# Nanobody variants against a WecB/TagA/CpsF family glycosyl transferase

Target, a glycosyl transferase from the Rhizobium/Agrobacterium group: MDQRTPEMSEQAPAKQRRASVFGIEFSTWDAGRIVDAIVTEPVPAGEGLRLLVTANLDHIVQLNRNAAFKAAYDKAWLTTVDGAPVFLYARLRGLDVPGRITGADLFPEIIERLKPGIHRPLLLCSSETTAAILDEKLRALGFSEHLIVTAPPAFERNEVFGRELVSKLRENRVTHVFFGIGAPKSEIWMDKHRADLPDCYGFGFGAGLDFYAGVKSRAPVFLRKAGLEFLWRVATEPRRLARRYFITSWAFCWAVYKDLTADRR

Starting nanobody (VHH), 119 residues: EVQLVESGGGLVQAGGSLRLSCAASGFTFVMYLAGWYRQAPGKQRVVVASIFYSGWADYPDSVKGRFTISRDNAKNTVYLQMNSLKPEDTAVYYCAKRPFGSKKSDSHWGQGTQVTVSS

A model of the two together, with the target as the first chain:
């Protein structure tokens, strides 16, 4: 007779009893615990990709529109709450999430704690400018086994690029792969190639790599802690981001409505 | 063996133009991202143009609209057309090929060509 083994040991990752909104189970771990796991716990042999996703407002909207993105999310190893709108909604629905945990927050903590000679990172960058800077930063941290790749536009539809990327990940036994490419491309690509990837952690951190490189500036810490990072981003990229936030905000409201009505049933 | 030879540098007045050339041998084209980099005295080498095997080109904001990278596959040569030059463009310009997913030691650099823009 098969029985569920309720494992409440301090060694195992714990899922909260009710952590589902938008059909997503969110992690209850704080950033420090997440980084500790990623740095100190190798992915078990044969497990394959451990995908970490950071769900923000745009991701929630896209989950309702993109089945491949949803499939990637459903197979994620860990999902964090990214951004104030998702965090506030999750808290109002009674989820025990510790706070907002973004790719821009996680990337510096992870990369600066990975150990040269033990961990073998691969960084997929959106531009050669970012790639060159990150290569120098990793060398300053003592890495010599890391790999830097600059992605072409529409890399997810480029079979030659995709085959070479899988080959590099396997040949070098990459332990941590960081996509500096925006969603949903990164998550879908990693899920699509899951069977061919090594046992590794995978991250779709998007602009977080550009922020760490200093190619883009991030909001002051005060604004980030107050949940006002969106004001900083609108101020620094006003035409594009202002329109995007307006449209996405309406779509997010619709996603909230659908989530509330589905929960009644 | 990969060899890269830059040429076309020189002294030019502000607002002028130069065309740099990078002749290459001994590599498989589809395996490399080609680029132009520059290094001003006392500064780190930075990318100013890159071109992927598909023909996609990218530029940092500091040179966008003024610099154009191109390539001639028959001559195995990459070019950098530099227009509206400014004194801050003064640097040694390097052509480089970065193998796909390479460690830094796998990159190949030429000797560089000096570009000096007088005010």
């Amino acid at each position: 007779m098969d029985q569920r083994t309720p494992e409440m040991s301090e060694q195992a990752p714990a899922k909260q009893r009710r952590a589902s909104v938008f059909g997503i189970e969110f992690s209850t771990w704080d950033a420090g615990r997440i980084v500790d796991a990623i740095v100190t716990e190798p992915v078990p042999a044969g497990e394959g990709l451990r995908l970490l996703v950071t769900a923000n407002l745009d991701h929630i909207v896209q989950l309702n529109r993109n089945a491949a993105f949803k499939a990637a999310y459903d197979k994620a190893w860990l999902t964090t709450v990214d951004g104030a709108p998702v965090f506030l909604y999750a808290r109002l629905r009674g989820l025990d999430v510790p706070g907002r945990i973004t790719g821009a927050d996680l990337f510096p903590e992870i990369i600066e704690r990975l150990k040269p000679g033990i961990h073998r990172p691969l960084l997929l960058c959106s531009s050669e400018t970012t790639a060159a800077i990150l290569d120098e930063k990793l060398r300053a941290l003592g890495f010599s086994e890391h790999l830097i790749v600059t992605a072409p536009p529409a890399f997810e539809r480029n079979e030659v690029f995709g085959r070479e990327l899988v080959s590099k990940l396997r040949e070098n036994r990459v332990t941590h792969v960081f996509f500096g490419i925006g969603a949903p491309k990164s998550e879908i690509w990693m899920d699509k190639h899951r069977a061919d990837l090594p046992d590794c952690y995978g991250f779709g951190f998007g602009a977080g790599l550009d922020f760490y490189a200093g190619v883009k500036s991030r909001a002051p810490v005060f604004l980030r802690k107050a949940g006002l990072e969106f004001l900083w981003r609108v101020a620094t990229e006003p035409r594009r981001l202002a329109r995007r936030y307006f449209i996405t905000s309406w779509a997010f409201c619709w996603a909230v409505y659908k989530d509330l009505t589905a929960d009644r049933r | 063996e990969v060899q890269l030879v830059e040429s076309g540098g020189g002294l030019v007045q502000a607002g002028g133009s130069l065309r740099l050339s990078c002749a290459a041998s001994g590599f498989t084209f589809v395996m490399y991202l080609a680029g132009w980099y520059r290094q001003a005295p006392g500064k780190q080498r930075v990318v100013v143009a890159s071109i992927f095997y598909s023909g996609w080109a990218d530029y940092p904001d500091s040179v966008k609209g003024r610099f154009t990278i191109s390539r001639d596959n028959a001559k195995n040569t990459v070019y950098l057309q530099m227009n509206s030059l400014k004194p801050e463009d003064t640097a040694v310009y390097y052509c480089a090929k970065r193998p796909f997913g390479s460690k830094k030691s796998d990159s190949h650099w030429g000797q560089g060509t000096q570009v000096t823009v007088s005010s």

The site on the target includes a strand, L147 to A151, with loop residues S144 to H146 before it and P152 and P153 after it. One helical stretch contributes E128, T129, A132, D135, E136 and R139, preceded by loop residues S126 and S127. Another contributes F161, E164, L165 and K168.

Numbering runs sequentially along each chain and follows no antibody scheme. Here, residues numbered up to 119 belong to the binder and higher ones to the target. All structures and effects on binding come from a prediction model, with no laboratory measurement behind them.

## Variant 1: K104->S

The K104->S variant's engagement with the target likely intensifies relative to the start. The starting design has no reliably predicted placement, so there are no lysine contacts to compare. In the variant, S104 of CDR3 lies lightly against target R139, F143, S144 and H146. A long, positive side chain may be unwelcome beside R139, where a small neutral serine would avoid both repulsion and crowding. This variant becomes the running best.

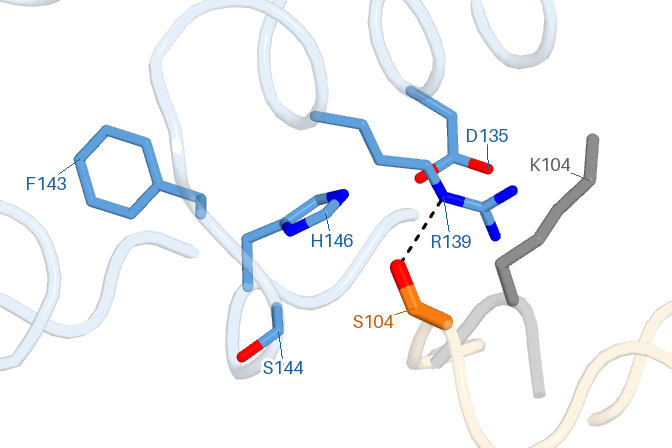
K104->S near target D135, R139, F143, S144 and H146, with the old side chain in gray, the new one in orange and target residues in blue. Here and below, any dashes link polar atoms that lie close in one sampled model; a bond that most other predictions lack is treated as absent in the text.

## Variant 2: F52->L

Think of F52->L as a downgrade to predicted binding. F52 in CDR2 rests against target T150, A151 and P152, while leucine keeps T150 and P152 but loses A151. Elsewhere, binder R98 loses its packing on E128 and its salt bridge with D135. Binder M31 gains contact with V160 and E164, and K103 hydrogen-bonds to the backbone of S144. In this background the smaller side chain may shift the binder at a net cost. F52 stays.

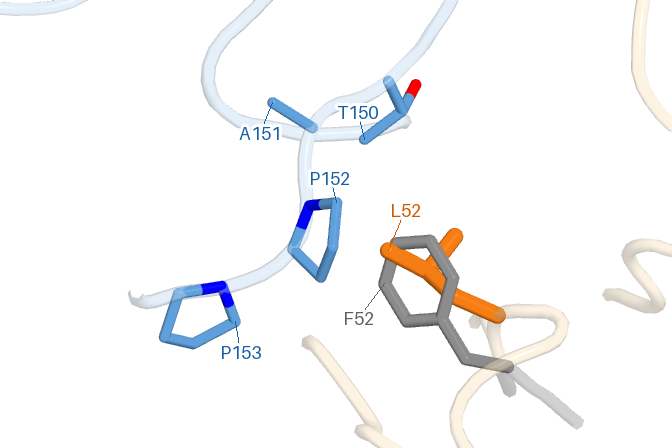
F52->L beside target T150, A151, P152 and P153.

## Variant 3: F52->Y

Variant F52->Y gives a large loss in predicted affinity. Phenylalanine covers target T150, A151 and P152, but with tyrosine the model cannot settle on a placement for the binder. The only chemical difference is a hydroxyl at the ring's tip, which may lack room or a hydrogen-bond partner here. The replacement is dropped.

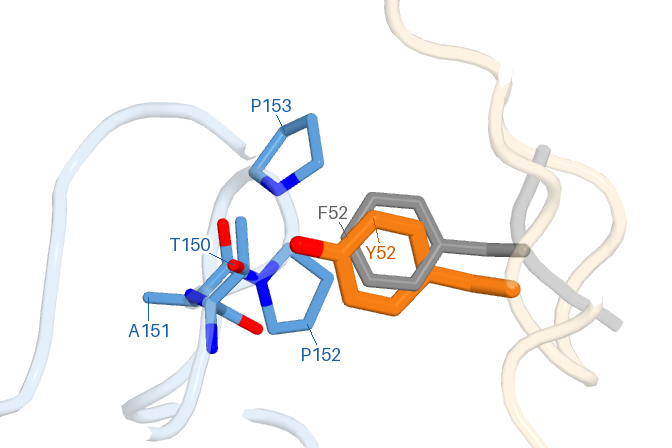
F52->Y beside target T150, A151, P152 and P153.

## Variant 4: F100->W

F100->W likely disfavors complex formation, and strongly. F100 in CDR3 nestles between target V149 on the strand and F161, E164, L165 and K168 on the helix. The tryptophan variant has no dependable bound arrangement. Tryptophan is also aromatic, so its greater size or different shape is the more plausible difficulty. F100 stays.

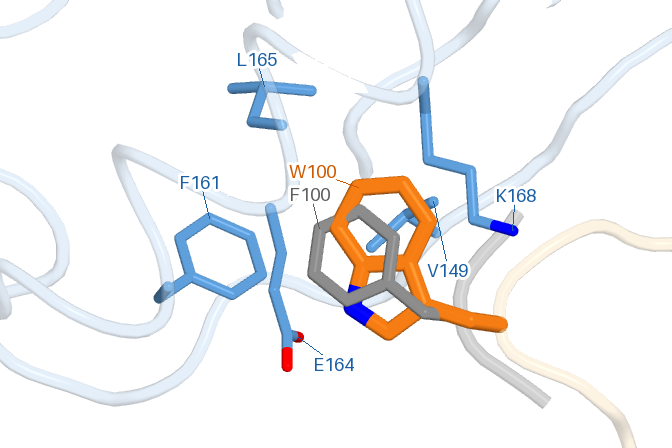
F100->W among target V149, F161, E164, L165 and K168.

## Variant 5: F100->D

The F100->D variant's engagement with the target likely fades sharply. The model again fails to place the binder with confidence. Aspartate removes the ring that meets the nonpolar V149, F161 and L165, and it would bring a negative charge close to target E164. Both effects probably count against it, and the running best is unchanged.

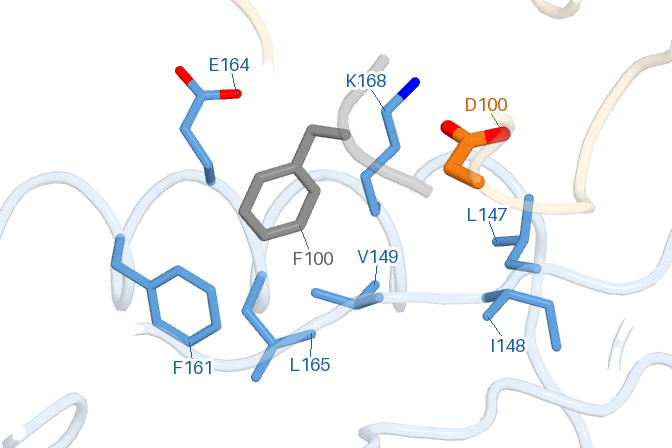
F100->D laid onto the earlier design's pose, with target V149, F161, E164, L165 and K168.

## Variant 6: S107->I

Think of S107->I as an upgrade to predicted binding. In CDR3, S107 only grazes target R139, and I107 only grazes D135, so direct contacts do not explain the gain. Nearby, binder K103 now packs against E145 and S104 hydrogen-bonds to D135, while R98 gives up its salt bridge with D135. Isoleucine may act indirectly by changing how the loop sits. The running best now carries K104->S and S107->I.

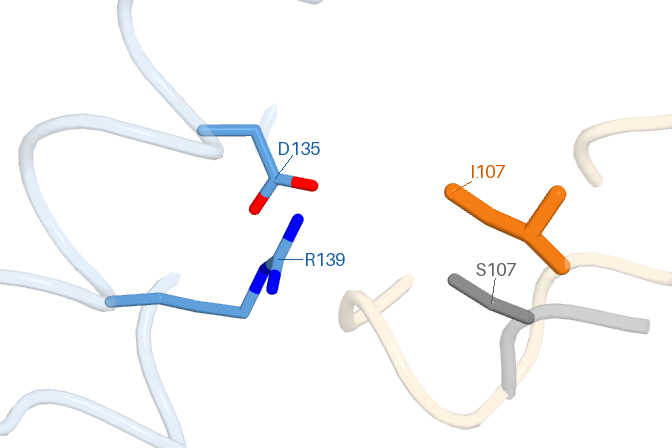
S107->I near target D135 and R139.

## Variant 7: F100->L

Variant F100->L comes out near parity in predicted affinity. Leucine keeps the packing on target F161 and E164 but loses that on V149, L165 and K168. Meanwhile binder Y37 gains packing on E128, and F52 on P153. A medium-sized hydrophobic residue seems tolerable here, perhaps because the added contacts offset its shorter reach. With no clear gain, the running best keeps F100.

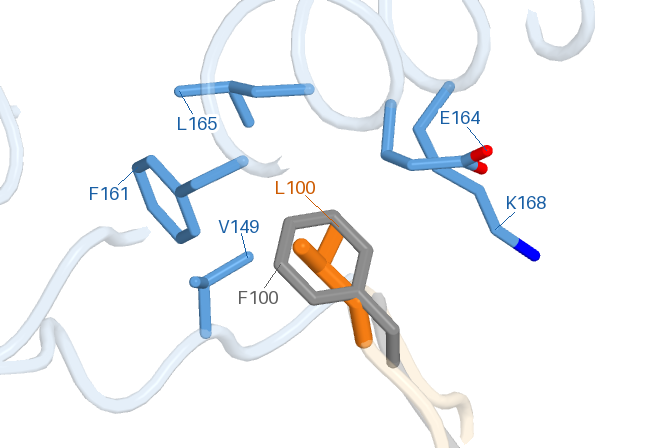
F100->L among target V149, F161, E164, L165 and K168.

## Variant 8: L33->I and F100->W

Together, L33->I and F100->W likely disfavor complex formation. L33 in CDR1 touches target E128 and T150, whereas isoleucine keeps only E128. W100 does find a place this time, against V149, F161 and E164, but lacks phenylalanine's contacts with L165 and K168.

Binder Q44 gains a hydrogen bond to E136. However, the hydrogen bond from Y37 to E128, the backbone pairing of S102 with I148 and the packing of S104 on R139 all disappear. The altered shapes may unseat neighboring residues, though the cost cannot be divided between the replacements. Neither is kept.

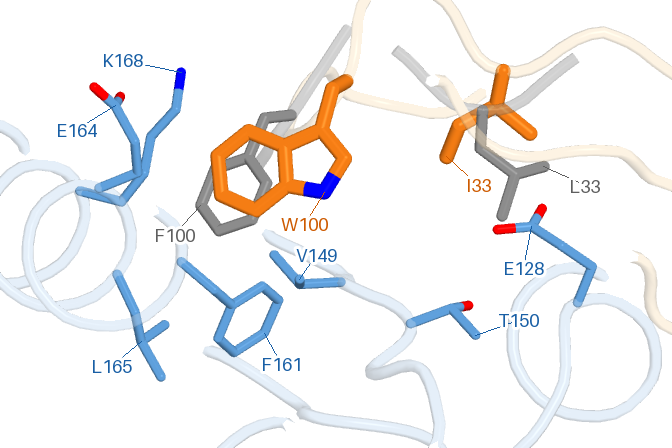
L33->I and F100->W with target E128, V149, T150, F161, E164, L165 and K168.

## Variant 9: W56->I

The W56->I variant's engagement with the target likely fades. W56 in CDR2 spans target P152 and P153, while isoleucine reaches only P153. Proline rings pack well against flat aromatic faces, and a small branched side chain probably cannot give the same cover. W56 stays.

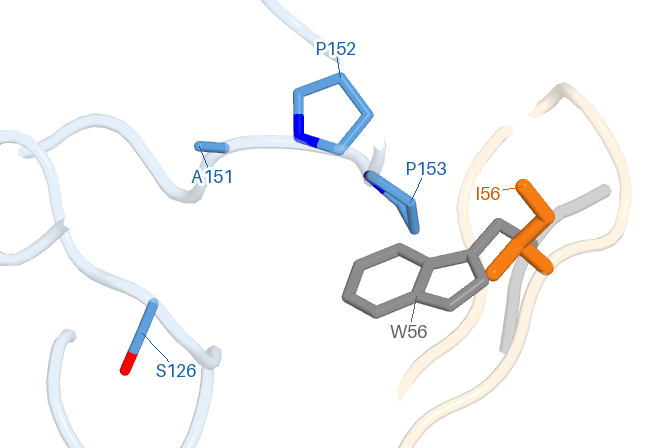
W56->I near target S126, A151, P152 and P153.

## Variant 10: R98->L and S102->P

Think of R98->L with S102->P as a severe downgrade to predicted binding. In the running best, R98 of CDR3 packs against target E128 and forms a salt bridge with it, while S102 pairs backbone to backbone with I148. The variant yields no trustworthy complex. Leucine cannot supply the charge, and proline constrains the backbone and lacks an amide hydrogen. Either could be responsible, and both are dropped.

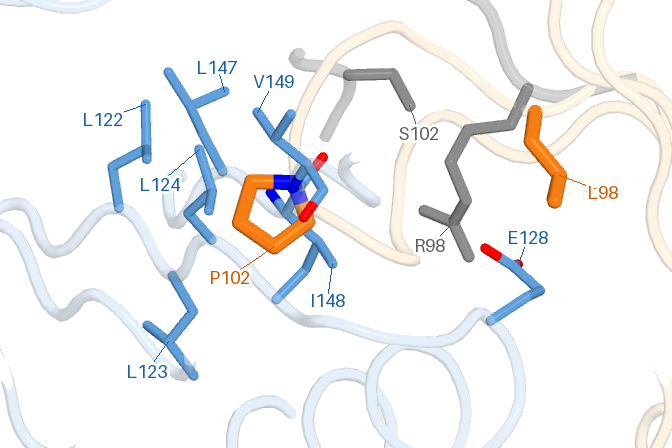
R98->L and S102->P laid onto the earlier design's pose, with target E128, L147, I148 and V149.

## Variant 11: W56->I and F100->W

The variant combining W56->I and F100->W shows a large loss in predicted affinity. W56 ordinarily covers target P152 and P153, and F100 sits between V149 and the helix bearing F161. With both replaced, the binder's position is uncertain. Each replacement has already fared poorly alone, so disturbing both patches plausibly leaves too little well-fitted surface. The running best stands.

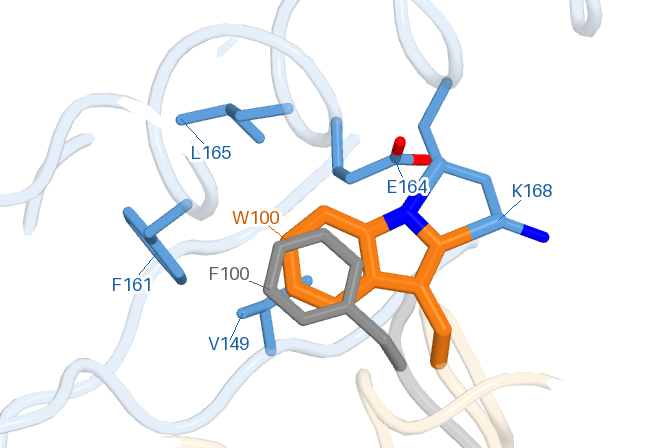
The F100->W replacement of this pair, among target V149, F161, E164, L165 and K168.

## Variant 12: R98->G and K103->N

With R98->G and K103->N, engagement with the target likely fades steeply. R98 forms a salt bridge with target E128. K103, also in CDR3, forms one with E145 and lies against L147. No convincing placement remains once both positive charges are gone. Lost charge pairing is a reasonable explanation, and glycine may also loosen the loop, but neither replacement is tested alone. Both are discarded.

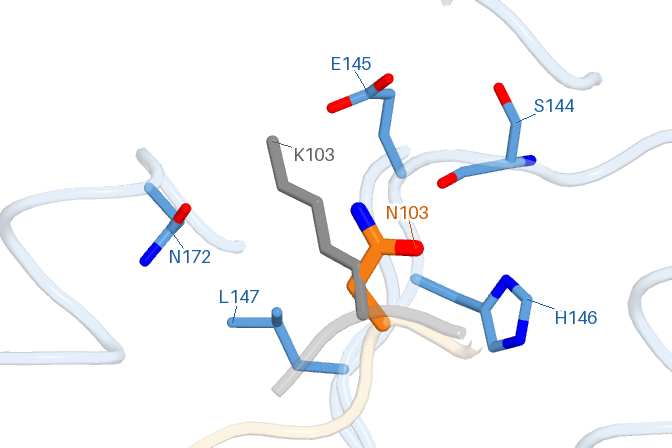
K103->N laid onto the earlier design's pose, near target S144, E145, H146, L147 and N172.

## Variant 13: F100->P

F100->P is expected to strongly disfavor complex formation. Phenylalanine's broad packing gives way to glancing contacts with target V149, E164 and K168, and F161 and L165 are no longer reached. A new hydrogen bond from binder Q44 to E136 does not compensate. Proline is nonpolar, but it is probably too short to fill this space and may distort CDR3. F100 stays.

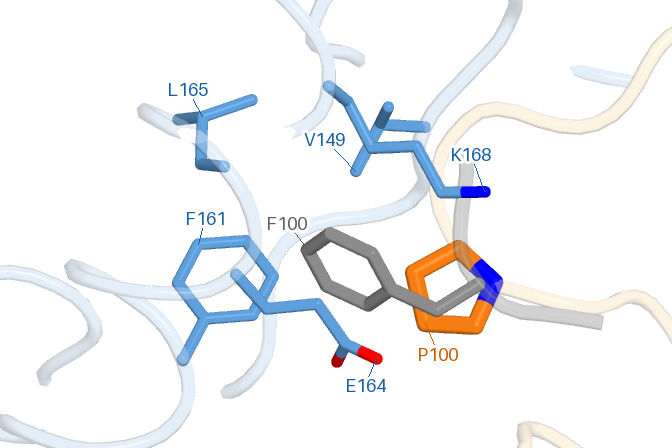
F100->P among target V149, F161, E164, L165 and K168.

## Variant 14: F52->L and Y53->R

Think of F52->L with Y53->R as a major upgrade to predicted binding. Y53 in CDR2 merely brushes target N158, whereas R53 forms a salt bridge with E164. Binder Y32 also gains packing on F161. In this background F52 packs only on P152, a contact that leucine preserves.

The new charge pair is an attractive explanation, since F52->L alone was unfavorable earlier. That comparison preceded S107->I, however, and Y53->R is not tested alone, so the gain belongs to the pair. Both replacements enter the running best.

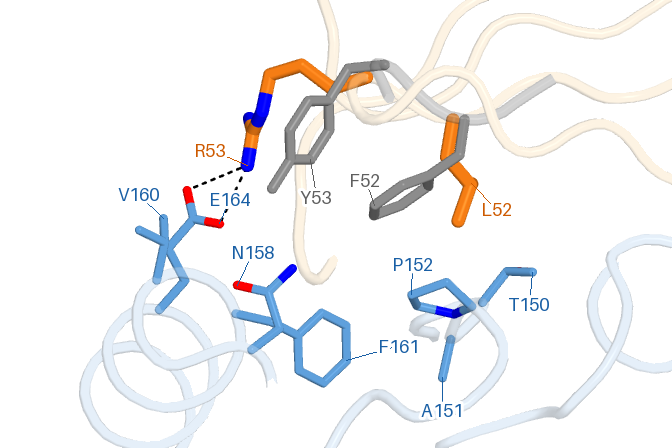
F52->L and Y53->R with target T150, A151, P152, N158, V160, F161 and E164.

## Variant 15: G101->S

Variant G101->S brings a large loss in predicted affinity. G101 in CDR3 skims target L147, I148, V149 and K168, and with serine the model finds no secure placement. The position lies between F100 and the backbone-paired S102. Even a small side chain may crowd the target strand or resist a backbone turn that glycine adopts easily. G101 stays.

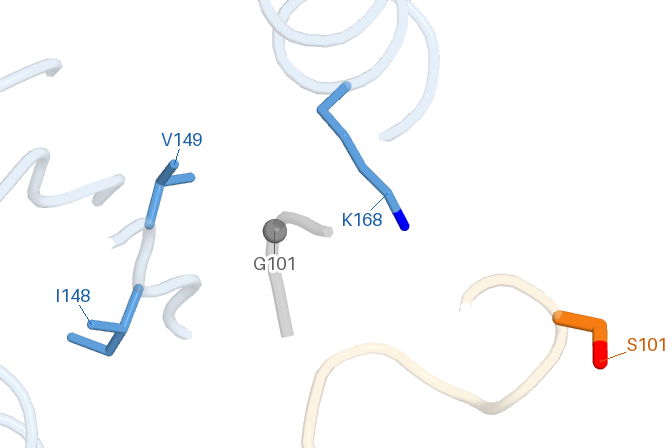
G101->S laid onto the earlier design's pose, beside target I148, V149 and K168.

## Variant 16: G101->Y

G101->Y likely disfavors complex formation by a wide margin. Glycine's light contact with the target strand and K168 again gives way to an unresolved binding position. Small serine and bulky tyrosine both fare badly, which suggests that this position has little tolerance for a side chain. The running best is unchanged.

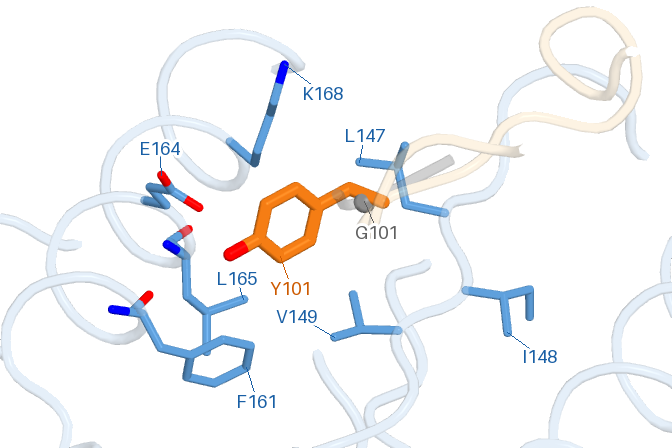
G101->Y with target L147, I148, V149, F161, E164, L165 and K168.

## The highest-ranked design

Variant 14 is the overall best, with far better predicted binding than the start and a confidently modelled interface. It carries F52->L, Y53->R, K104->S and S107->I.

Final sequence: EVQLVESGGGLVQAGGSLRLSCAASGFTFVMYLAGWYRQAPGKQRVVVASILRSGWADYPDSVKGRFTISRDNAKNTVYLQMNSLKPEDTAVYYCAKRPFGSKSSDIHWGQGTQVTVSS

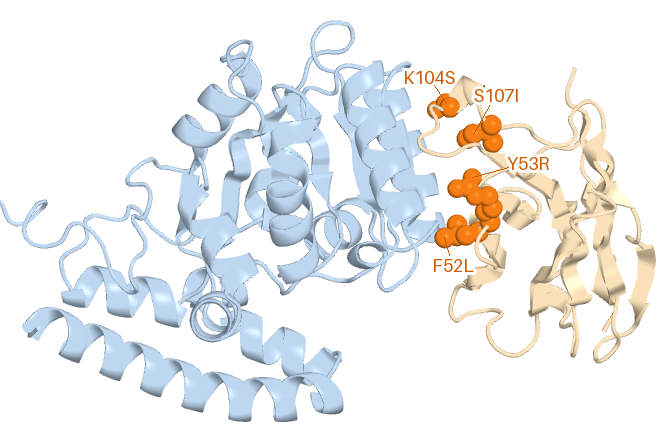
The whole final complex, with the target in pale blue, the binder in pale orange and side chains that differ from the start as orange spheres.

## What this target wants from a binder

The predictions favor a CDR3 that combines hydrophobic packing with backbone pairing. Binder position 100 suits phenylalanine, set against target V149, F161, E164, L165 and K168, and leucine does about as well. Glycine is preferred at 101, next to the backbone hydrogen bond between S102 and target I148.

Around this center, the favored design meets the target's glutamates with positive side chains: R53 with E164, R98 with E128 and K103 with E145. Position 104 instead prefers small, polar serine, which hydrogen-bonds to target D135 and R139. Isoleucine is favored over serine at 107, for reasons the contacts leave open.

In CDR2, the predictions favor a broad aromatic residue at 56 over target P152 and P153, and a nonpolar one at 52, where leucine ranks well when accompanied by R53. Binder Y32 hydrogen-bonds to the backbone of T150 and touches F161, while L33, Y37, V47 and S50 surround target E128. None of these supporting residues is varied alone.

The predictions argue against tryptophan, aspartate or proline at 100, serine or tyrosine at 101, tyrosine at 52, isoleucine at 56 and lysine at 104. They also disfavor removing the charge of R98 together with either proline at 102 or asparagine at 103.